# Side-chain requirements of a nanobody against bacterial thioredoxin

This site on bacterial thioredoxin poses a mixed chemical problem. It consists largely of loops, where nonpolar side chains lie beside lysines and exposed backbone groups, so a binder must cover the former without burying the latter unpaired. All structures and binding outcomes here are computed, not measured.

Target sequence: MKILKFEKDNCPSCNMVEVFLSQHDHIQVEKVNPFEAPKMATSYQIASVPVTILLDDNGQEVKRSIGYKPEELEAIVSEFAQV

Starting nanobody: QVQLQESGGGLVQAGGSLRLSCAASERLERIYDVGWFRQAPGREREFLAQIDGSSGSTYYAESVKDRTTISRDNAKNTVYLEMNNLNADDTGIYFCAALARSPDDSDELKLYWGQGTQVTVSS

Predicted complex (target, then binder):
């Protein structure tokens, strides 16, 4: 499993998501700037930042959280850690 | 809500230049980033350049930085893309996009796309 985090510099809520995720040392996070990777932004239908997406081992989206929402982010991290 | 309108596309001869405009419905100083992109038929949308709406700081894709300039006119709320030395591979739809603050009290940055303008490079 892998987390995609869509973000930009100078984005306070992106930093809040980063702080939340940094407290979990067993998750795999790939950071994506939608301007640097517009194909990924289009493919995942990204309409804002931050967006946090949980992918399975086949690259399929399991769930997402838009903005900084600690309950949704905890649900994502919990699924990532599932056996 | 930000509305973006591209203009300046059309037919251009190889070796020529293009100058595209992206008119924004919001003051550029209130927009975090404006970027230019393109998409050739059957290909992926590709980043070209971005400019910070407030500071004017610019960043370019390595593949085009030697012949591309992004600029702004804050009085007209318009961002420009100039590209020189065009060839057939530059044919495609050119889009501008903006990341801007949401009006709905969230700190998230909303991504807005223009409709695109066609550029066709011929010999």
């Amino acid at each position: 499993m892998k987390i995609l985090k869509f973000e930009k510099d100078n984005c306070p809520s992106c930093n809040m998501v980063e702080v939340f995720l940094s407290q979990h040392d067993h998750i795999q996070v790939e950071k994506v700037n939608p301007f640097e990777a517009p194909k990924m932004a289009t493919s995942y239908q990204i309409a804002s930042v931050p967006v946090t997406i949980l992918l399975d081992d086949n690259g399929q989206e399991v769930k997402r959280s838009i903005g900084y929402k600690p309950e949704e982010l905890e649900a994502i991290v919990s699924e990532f850690a599932q056996v | 809500q930000v509305q973006l309108q591209e203009s300046g596309g059309g037919l251009v001869q190889a070796g020529g230049s293009l100058r595209l405009s992206c008119a924004a419905s919001e003051r550029l100083e209130r927009i975090y980033d404006v970027g230019w992109f393109r998409q050739a038929p059957g290909r992926e949308r590709e980043f070209l350049a971005q400019i910070d709406g407030s500071s004017g700081s610019t960043y370019y894709a390595e593949s085009v930085k030697d012949r591309t300039t992004i600029s702004r006119d804050n009085a007209k709320n318009t961002v420009y893309l100039e590209m020189n030395n065009l060839n057939a591979d530059d044919t495609g739809i050119y889009f501008c996009a903006a990341l801007a603050r949401s009006p709905d009290d969230s700190d998230e940055l909303k991504l807005y796309w223009g409709q695109g303008t066609q550029v066709t490079v011929s010999s």

Numbering is sequential along each chain, and residues are the binder's unless labelled as the target's. Initially, Phe37, Phe47, Gln50, Ala97 and Leu99 surround target Phe35, while Asp33 and Glu44 form salt bridges with target Lys8 and Lys39, respectively. Each mutant is built on the running best.

## 1. Leu99Tyr

After Leu99Tyr, the binder is predicted to gain affinity over the starting design. This CDR3 position keeps its contacts with target Lys8 and Phe35 and now reaches target Val49, suggesting that a ring fills the space more completely. Although Gln50 loses its hydrogen bond to target Lys8, Tyr99 is carried forward.

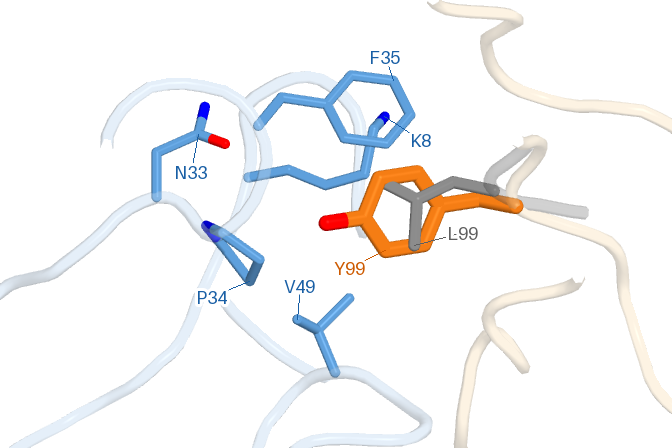
Leu99Tyr near target Lys8, Phe35 and Val49, with the old side chain gray, the new one orange and target residues blue. These views use one predicted model apiece and draw its polar contacts as dashes; the text follows the consensus of the predictions, so the two can differ.

## 2. Leu109Val

The sequence containing Leu109Val is expected to bind about as tightly as the running best. The shorter CDR3 side chain trades contact with target Cys11 for target Val49, and the backbone hydrogen bond to that valine persists, perhaps explaining the tolerance. Leu109 stays.

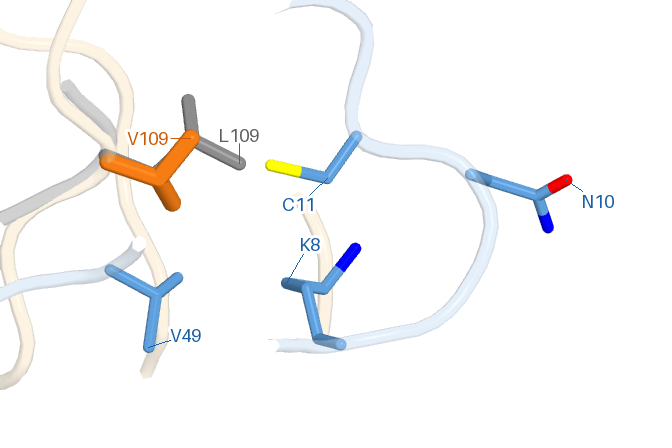
Leu109Val near target Cys11 and Val49.

## 3. Asp52Thr

Under Asp52Thr, predicted affinity holds steady. Asp52, in CDR2, only grazes target Asn10, and threonine finds no lasting partner, so little seems at stake. The substitution is not kept.

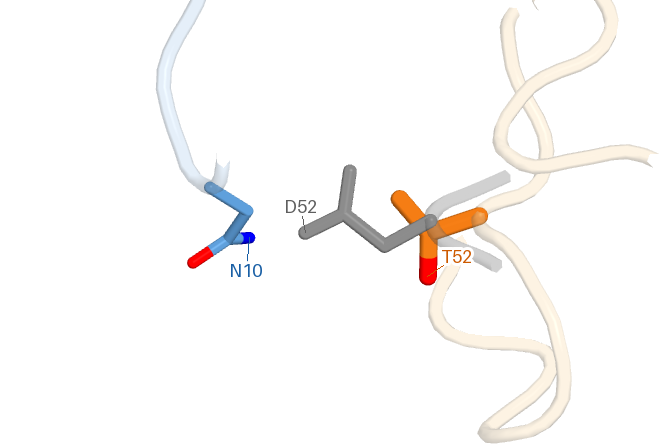
Asp52Thr near target Asn10.

## 4. Gly35Lys and Glu108Ser

With Gly35Lys and Glu108Ser, the computed comparison with the running best is far worse. No reliable complex emerges. Lysine adds bulk and charge where CDR1 Gly35 skims target Phe35, while serine shortens a CDR3 side chain that hydrogen-bonds to target Ser48. Either could be responsible, and both are dropped.

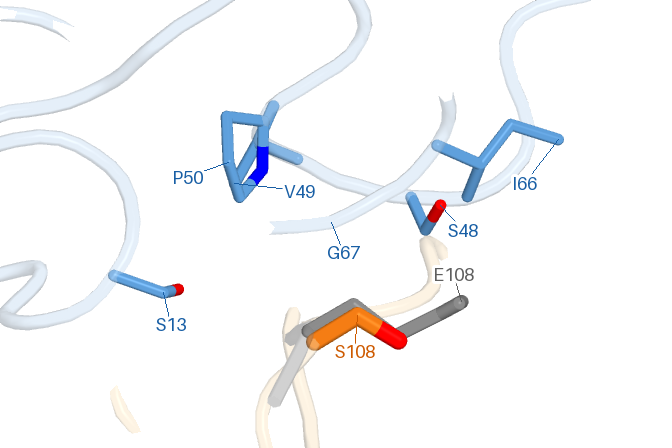
Glu108Ser, laid onto the earlier pose, near target Ser48 and Ile66.

## 5. Tyr32Asp, Ala97Trp, Lys110Ser and Leu111Val

After Tyr32Asp, Ala97Trp, Lys110Ser and Leu111Val, the model shows a large loss in affinity. The binder cannot be placed with confidence. Tyr32 and Lys110 were peripheral, whereas Ala97 touched target Phe35 and Leu111 touched target Phe35 and Ala47. Crowding by tryptophan is a plausible but untested cause. None is retained.

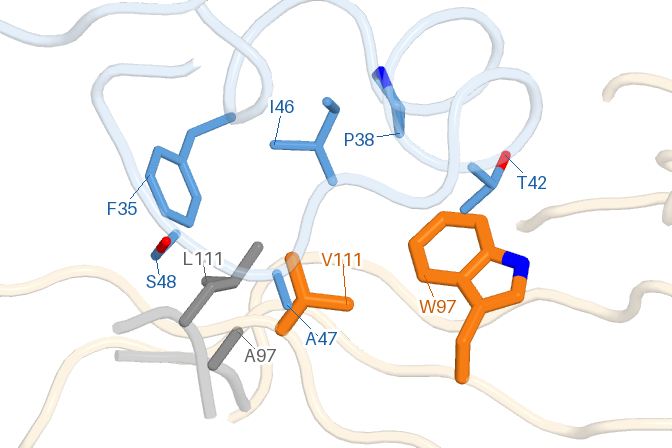
Leu111Val and Ala97Trp near target Phe35 and Ala47.

## 6. Gly35Ser

The sequence containing Gly35Ser is predicted to bind far more loosely. This substitution alone leaves the binding geometry uncertain. Glycine makes little contact itself, so its value may lie in leaving room for the ring of target Phe35, or in the backbone shape it allows. Gly35 stays.

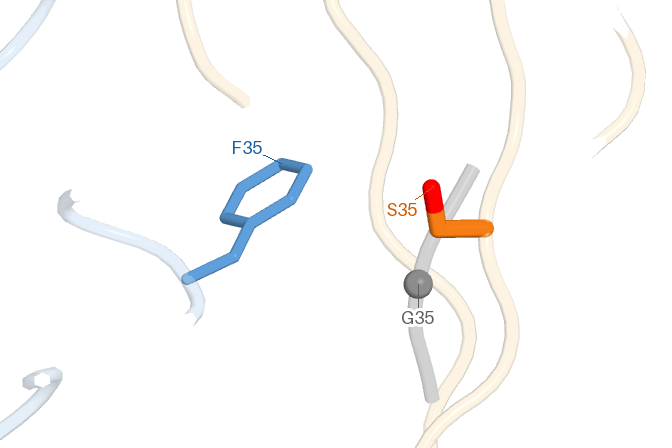
Gly35Ser beside target Phe35.

## 7. Gly35Pro and Ala97Ile

Under Gly35Pro and Ala97Ile, predicted affinity falls sharply. Again no dependable complex forms. Both enlarge small residues bordering target Phe35, and proline also constrains the backbone. Losing glycine may suffice, so isoleucine cannot be judged separately. Both are discarded.

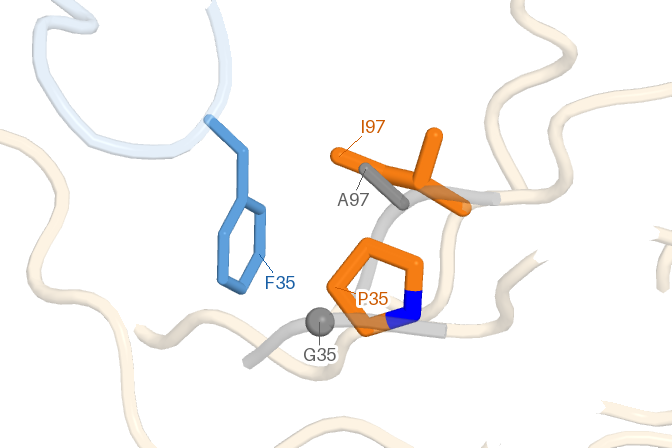
Ala97Ile and Gly35Pro beside target Phe35.

## 8. Asp33Tyr, Tyr99Glu, Asp107Glu and Leu111Asn

The combination of Asp33Tyr, Tyr99Glu, Asp107Glu and Leu111Asn is modelled as far worse than the running best. Its placement is unresolved. It removes the charge paired with target Lys8, puts polar groups where Tyr99 and Leu111 covered target Phe35, and lengthens the acid beside target Gly67 and Tyr68. Blame cannot be apportioned, and none is kept.

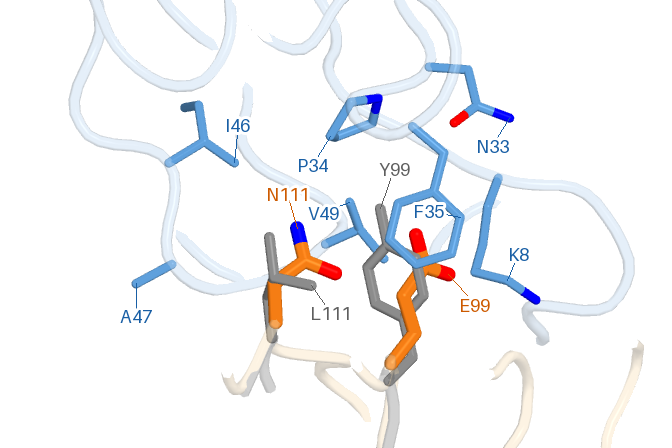
Tyr99Glu and Leu111Asn, laid onto the earlier pose, near target Phe35, Ala47 and Val49.

## 9. Asp33Val and Lys110His

After Asp33Val and Lys110His, a large loss in affinity is predicted. The model settles on no credible arrangement. Lys110 only brushed target Ala47 and Ser48, so the likelier cause is that valine cannot replace the CDR1 salt bridge to target Lys8. Neither is adopted.

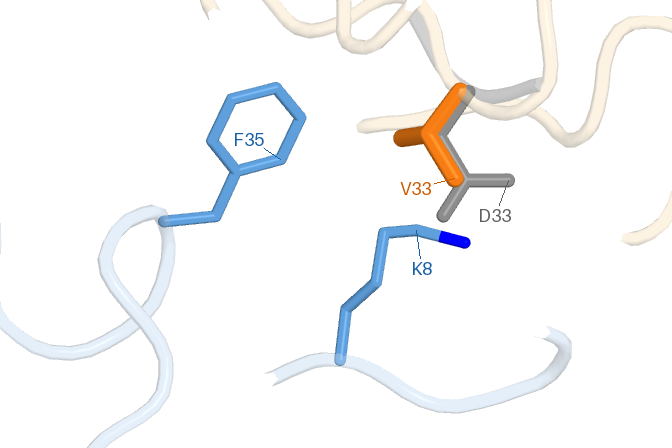
Asp33Val, laid onto the earlier pose, near target Lys8 and Phe35.

## 10. Asp107Tyr and Leu109Val

The sequence containing Asp107Tyr and Leu109Val is predicted to bind more tightly. In CDR3, Tyr107 gives up a hydrogen bond to the backbone of target Tyr68 but lies against target Ser13 and Met16 as well as Gly67 and Tyr68. Its own backbone still bonds to target Ser13. Val109 loses contact with target Cys11 and was neutral alone, so the ring's broader coverage probably supplies the gain. Both are carried forward.

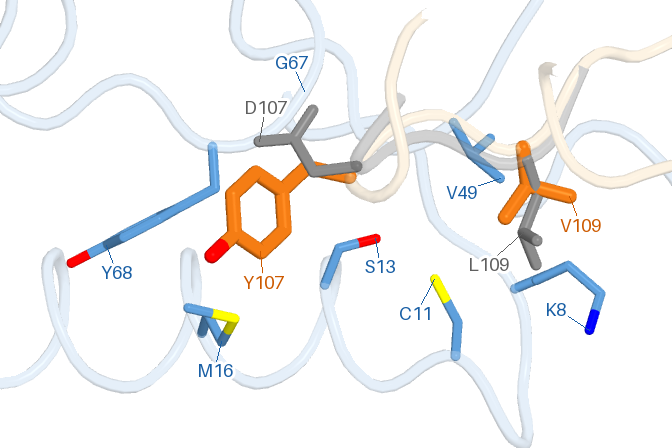
Asp107Tyr and Leu109Val near target Ser13, Met16, Val49 and Tyr68.

## 11. Tyr107Thr and Leu111Tyr

Under Tyr107Thr and Leu111Tyr, computed affinity drops steeply. Thr107 no longer reaches target Met16. Tyr111 spreads onto target Pro34, Phe35, Ile46 and Ser48, but the binder shifts, separating Phe37 from target Pro38 and breaking the Glu44 salt bridge to target Lys39. New contacts, including a bridge from Asp105 to target Lys69, apparently do not compensate. Both substitutions are dropped.

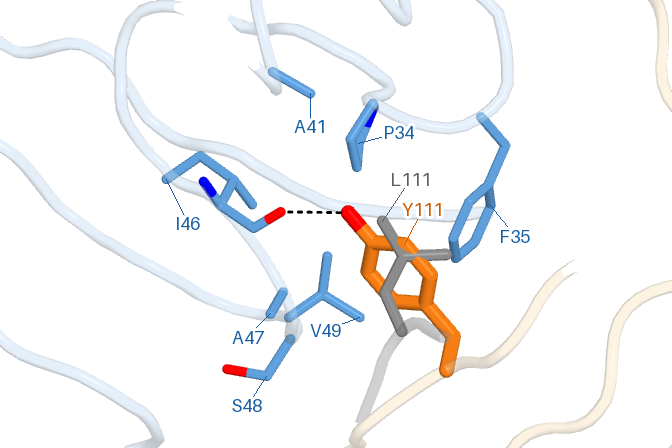
Leu111Tyr near target Pro34, Phe35, Ile46 and Ala47.

## 12. Asp33Phe, Tyr107Ser, Glu108Tyr and Leu111Ser

With Asp33Phe, Tyr107Ser, Glu108Tyr and Leu111Ser, the prediction is far worse than for the running best. No trustworthy structure results. The mutant removes the acid facing target Lys8, shrinks the side chains covering target Met16 and Ala47, and adds a ring near target Ser48. Several losses may combine, and none of the substitutions is kept.

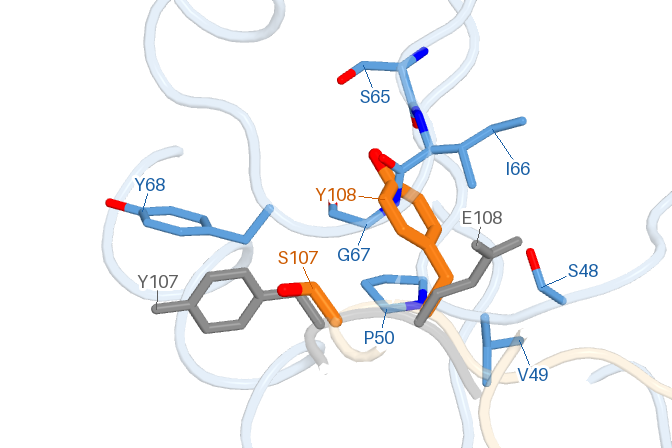
Tyr107Ser and Glu108Tyr, laid onto the earlier pose, near target Ser48, Ile66 and Tyr68.

## 13. Tyr32Asp and Ser106Pro

After Tyr32Asp and Ser106Pro, the binder is expected to gain affinity. In CDR1, Tyr32 scarcely met target Lys8, whereas Asp32 joins Asp33 in forming a salt bridge to it. Position 106 has no persistent contact before or after, though proline might stiffen CDR3. Charge pairing is the more visible explanation, but it is not isolated. Both are carried forward.

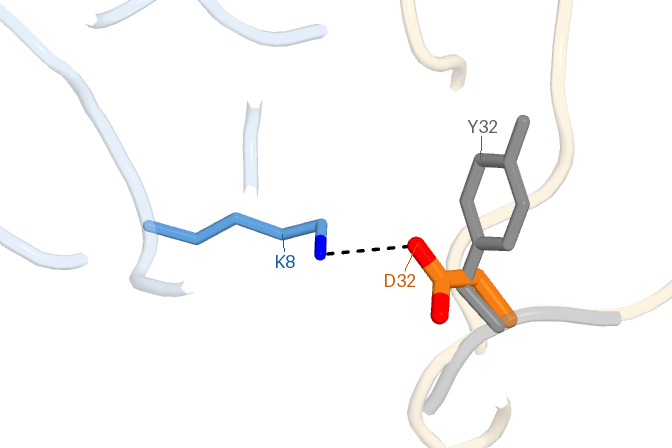
Tyr32Asp beside target Lys8.

## 14. Asp32Gln, Val34Tyr, Glu108His and Lys110His

The sequence containing Asp32Gln, Val34Tyr, Glu108His and Lys110His is modelled to bind much more loosely. Gln32 forfeits the salt bridge to target Lys8. His108 touches target Ser48, Ile66 and Gly67 but lacks glutamate's hydrogen bond, and positions 34 and 110 remain marginal to the interface. The lost charge may contribute, as might tyrosine's bulk within the nanobody. None is retained.

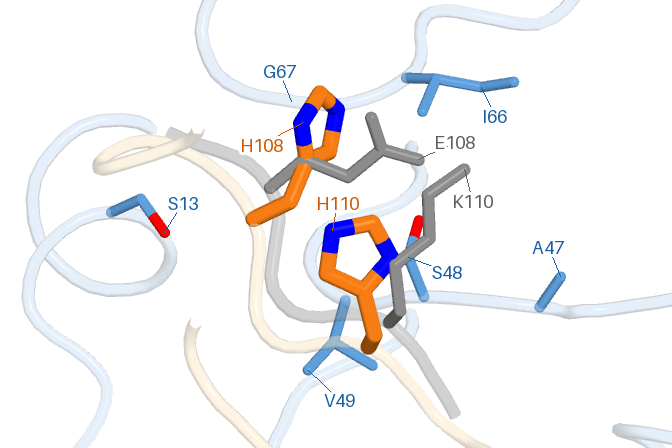
Glu108His and Lys110His near target Ala47, Ser48 and Ile66.

## 15. Tyr99Phe and Ser102Asp

Under Tyr99Phe and Ser102Asp, predicted affinity is essentially unchanged. Phe99 preserves the contacts with target Lys8, Phe35 and Val49 and adds target Pro34, suggesting that the hydroxyl is dispensable. Position 102 stays clear of the target. The running best stands.

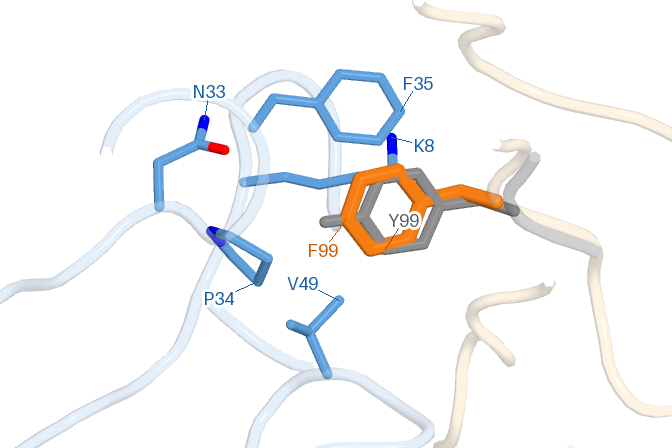
Tyr99Phe near target Lys8, Pro34, Phe35 and Val49.

## 16. Gly53Ile, Tyr99Phe, Glu108Ile and Lys110Leu

The set of Gly53Ile, Tyr99Phe, Glu108Ile and Lys110Leu is computed to be better than the running best. Phe99 again reaches target Pro34, and Val109 now touches target Lys8. Ile108 loses the hydrogen bond to target Ser48 but offers a nonpolar partner to target Ile66. Leu110 remains peripheral, and Ile53 makes no steady contact. A less polar CDR3 may suit this surface, although no single substitution can be credited. All are carried forward.

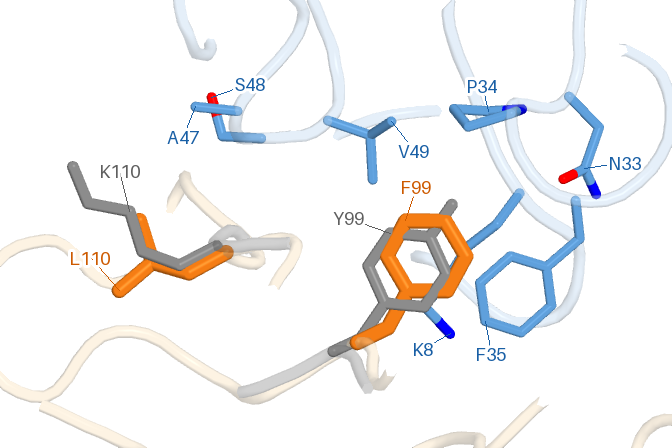
Tyr99Phe and Lys110Leu near target Pro34, Phe35, Ala47 and Ser48.

## 17. Phe99His and Ile108Leu

After Phe99His and Ile108Leu, the binder is predicted to lose affinity. His99 still meets target Lys8 and Phe35 but no longer Pro34 or Val49, whereas Leu108 keeps target Ile66 and adds Ser48. The smaller, more polar ring is therefore the likelier cause. Neither is kept.

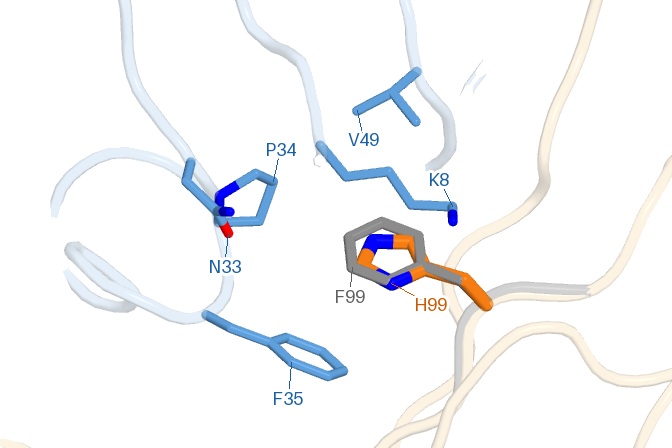
Phe99His near target Lys8, Pro34, Phe35 and Val49.

## What the predictions favor

Mutant 16 is the best design overall, with a confidently modelled interface and predicted binding far stronger than at the start. It carries Tyr32Asp, Gly53Ile, Leu99Phe, Ser106Pro, Asp107Tyr, Glu108Ile, Leu109Val and Lys110Leu.

Final sequence: QVQLQESGGGLVQAGGSLRLSCAASERLERIDDVGWFRQAPGREREFLAQIDISSGSTYYAESVKDRTTISRDNAKNTVYLEMNNLNADDTGIYFCAAFARSPDDPYIVLLYWGQGTQVTVSS

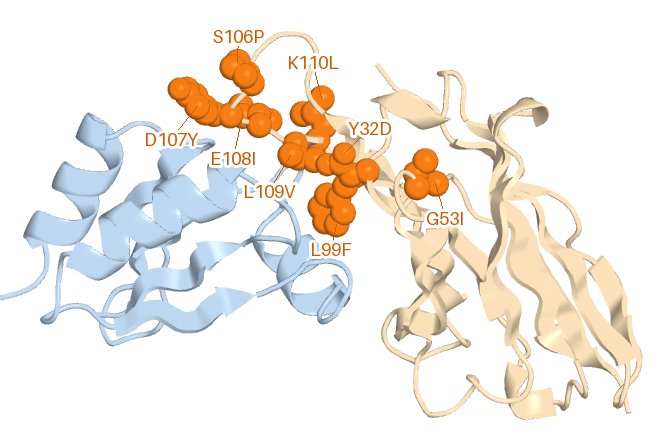
The final complex, with the target pale blue, the binder pale orange and side chains that differ from the start as orange spheres.

The predictions favor enclosing target Phe35 with framework Phe37 and Phe47 and a phenylalanine or tyrosine at 99, while keeping Gly35 and probably a small residue at 97. They favor acids at 32 and 33 for target Lys8, and at 44 for target Lys39.

Along CDR3, they favor tyrosine at 107 against target Met16 and Tyr68, and are compatible with isoleucine at 108 beside target Ile66. Moderate aliphatic residues suit 109 and 111, whose backbones hydrogen-bond to target Val49 and Ala47, respectively.

The clearest change to avoid is replacing Gly35, where even serine is predicted to be very damaging. Removing the acids facing target Lys8, enlarging Ala97, placing histidine or glutamate at 99, shrinking Tyr107 and replacing Leu111 also accompany predicted losses, though only in combination with other substitutions.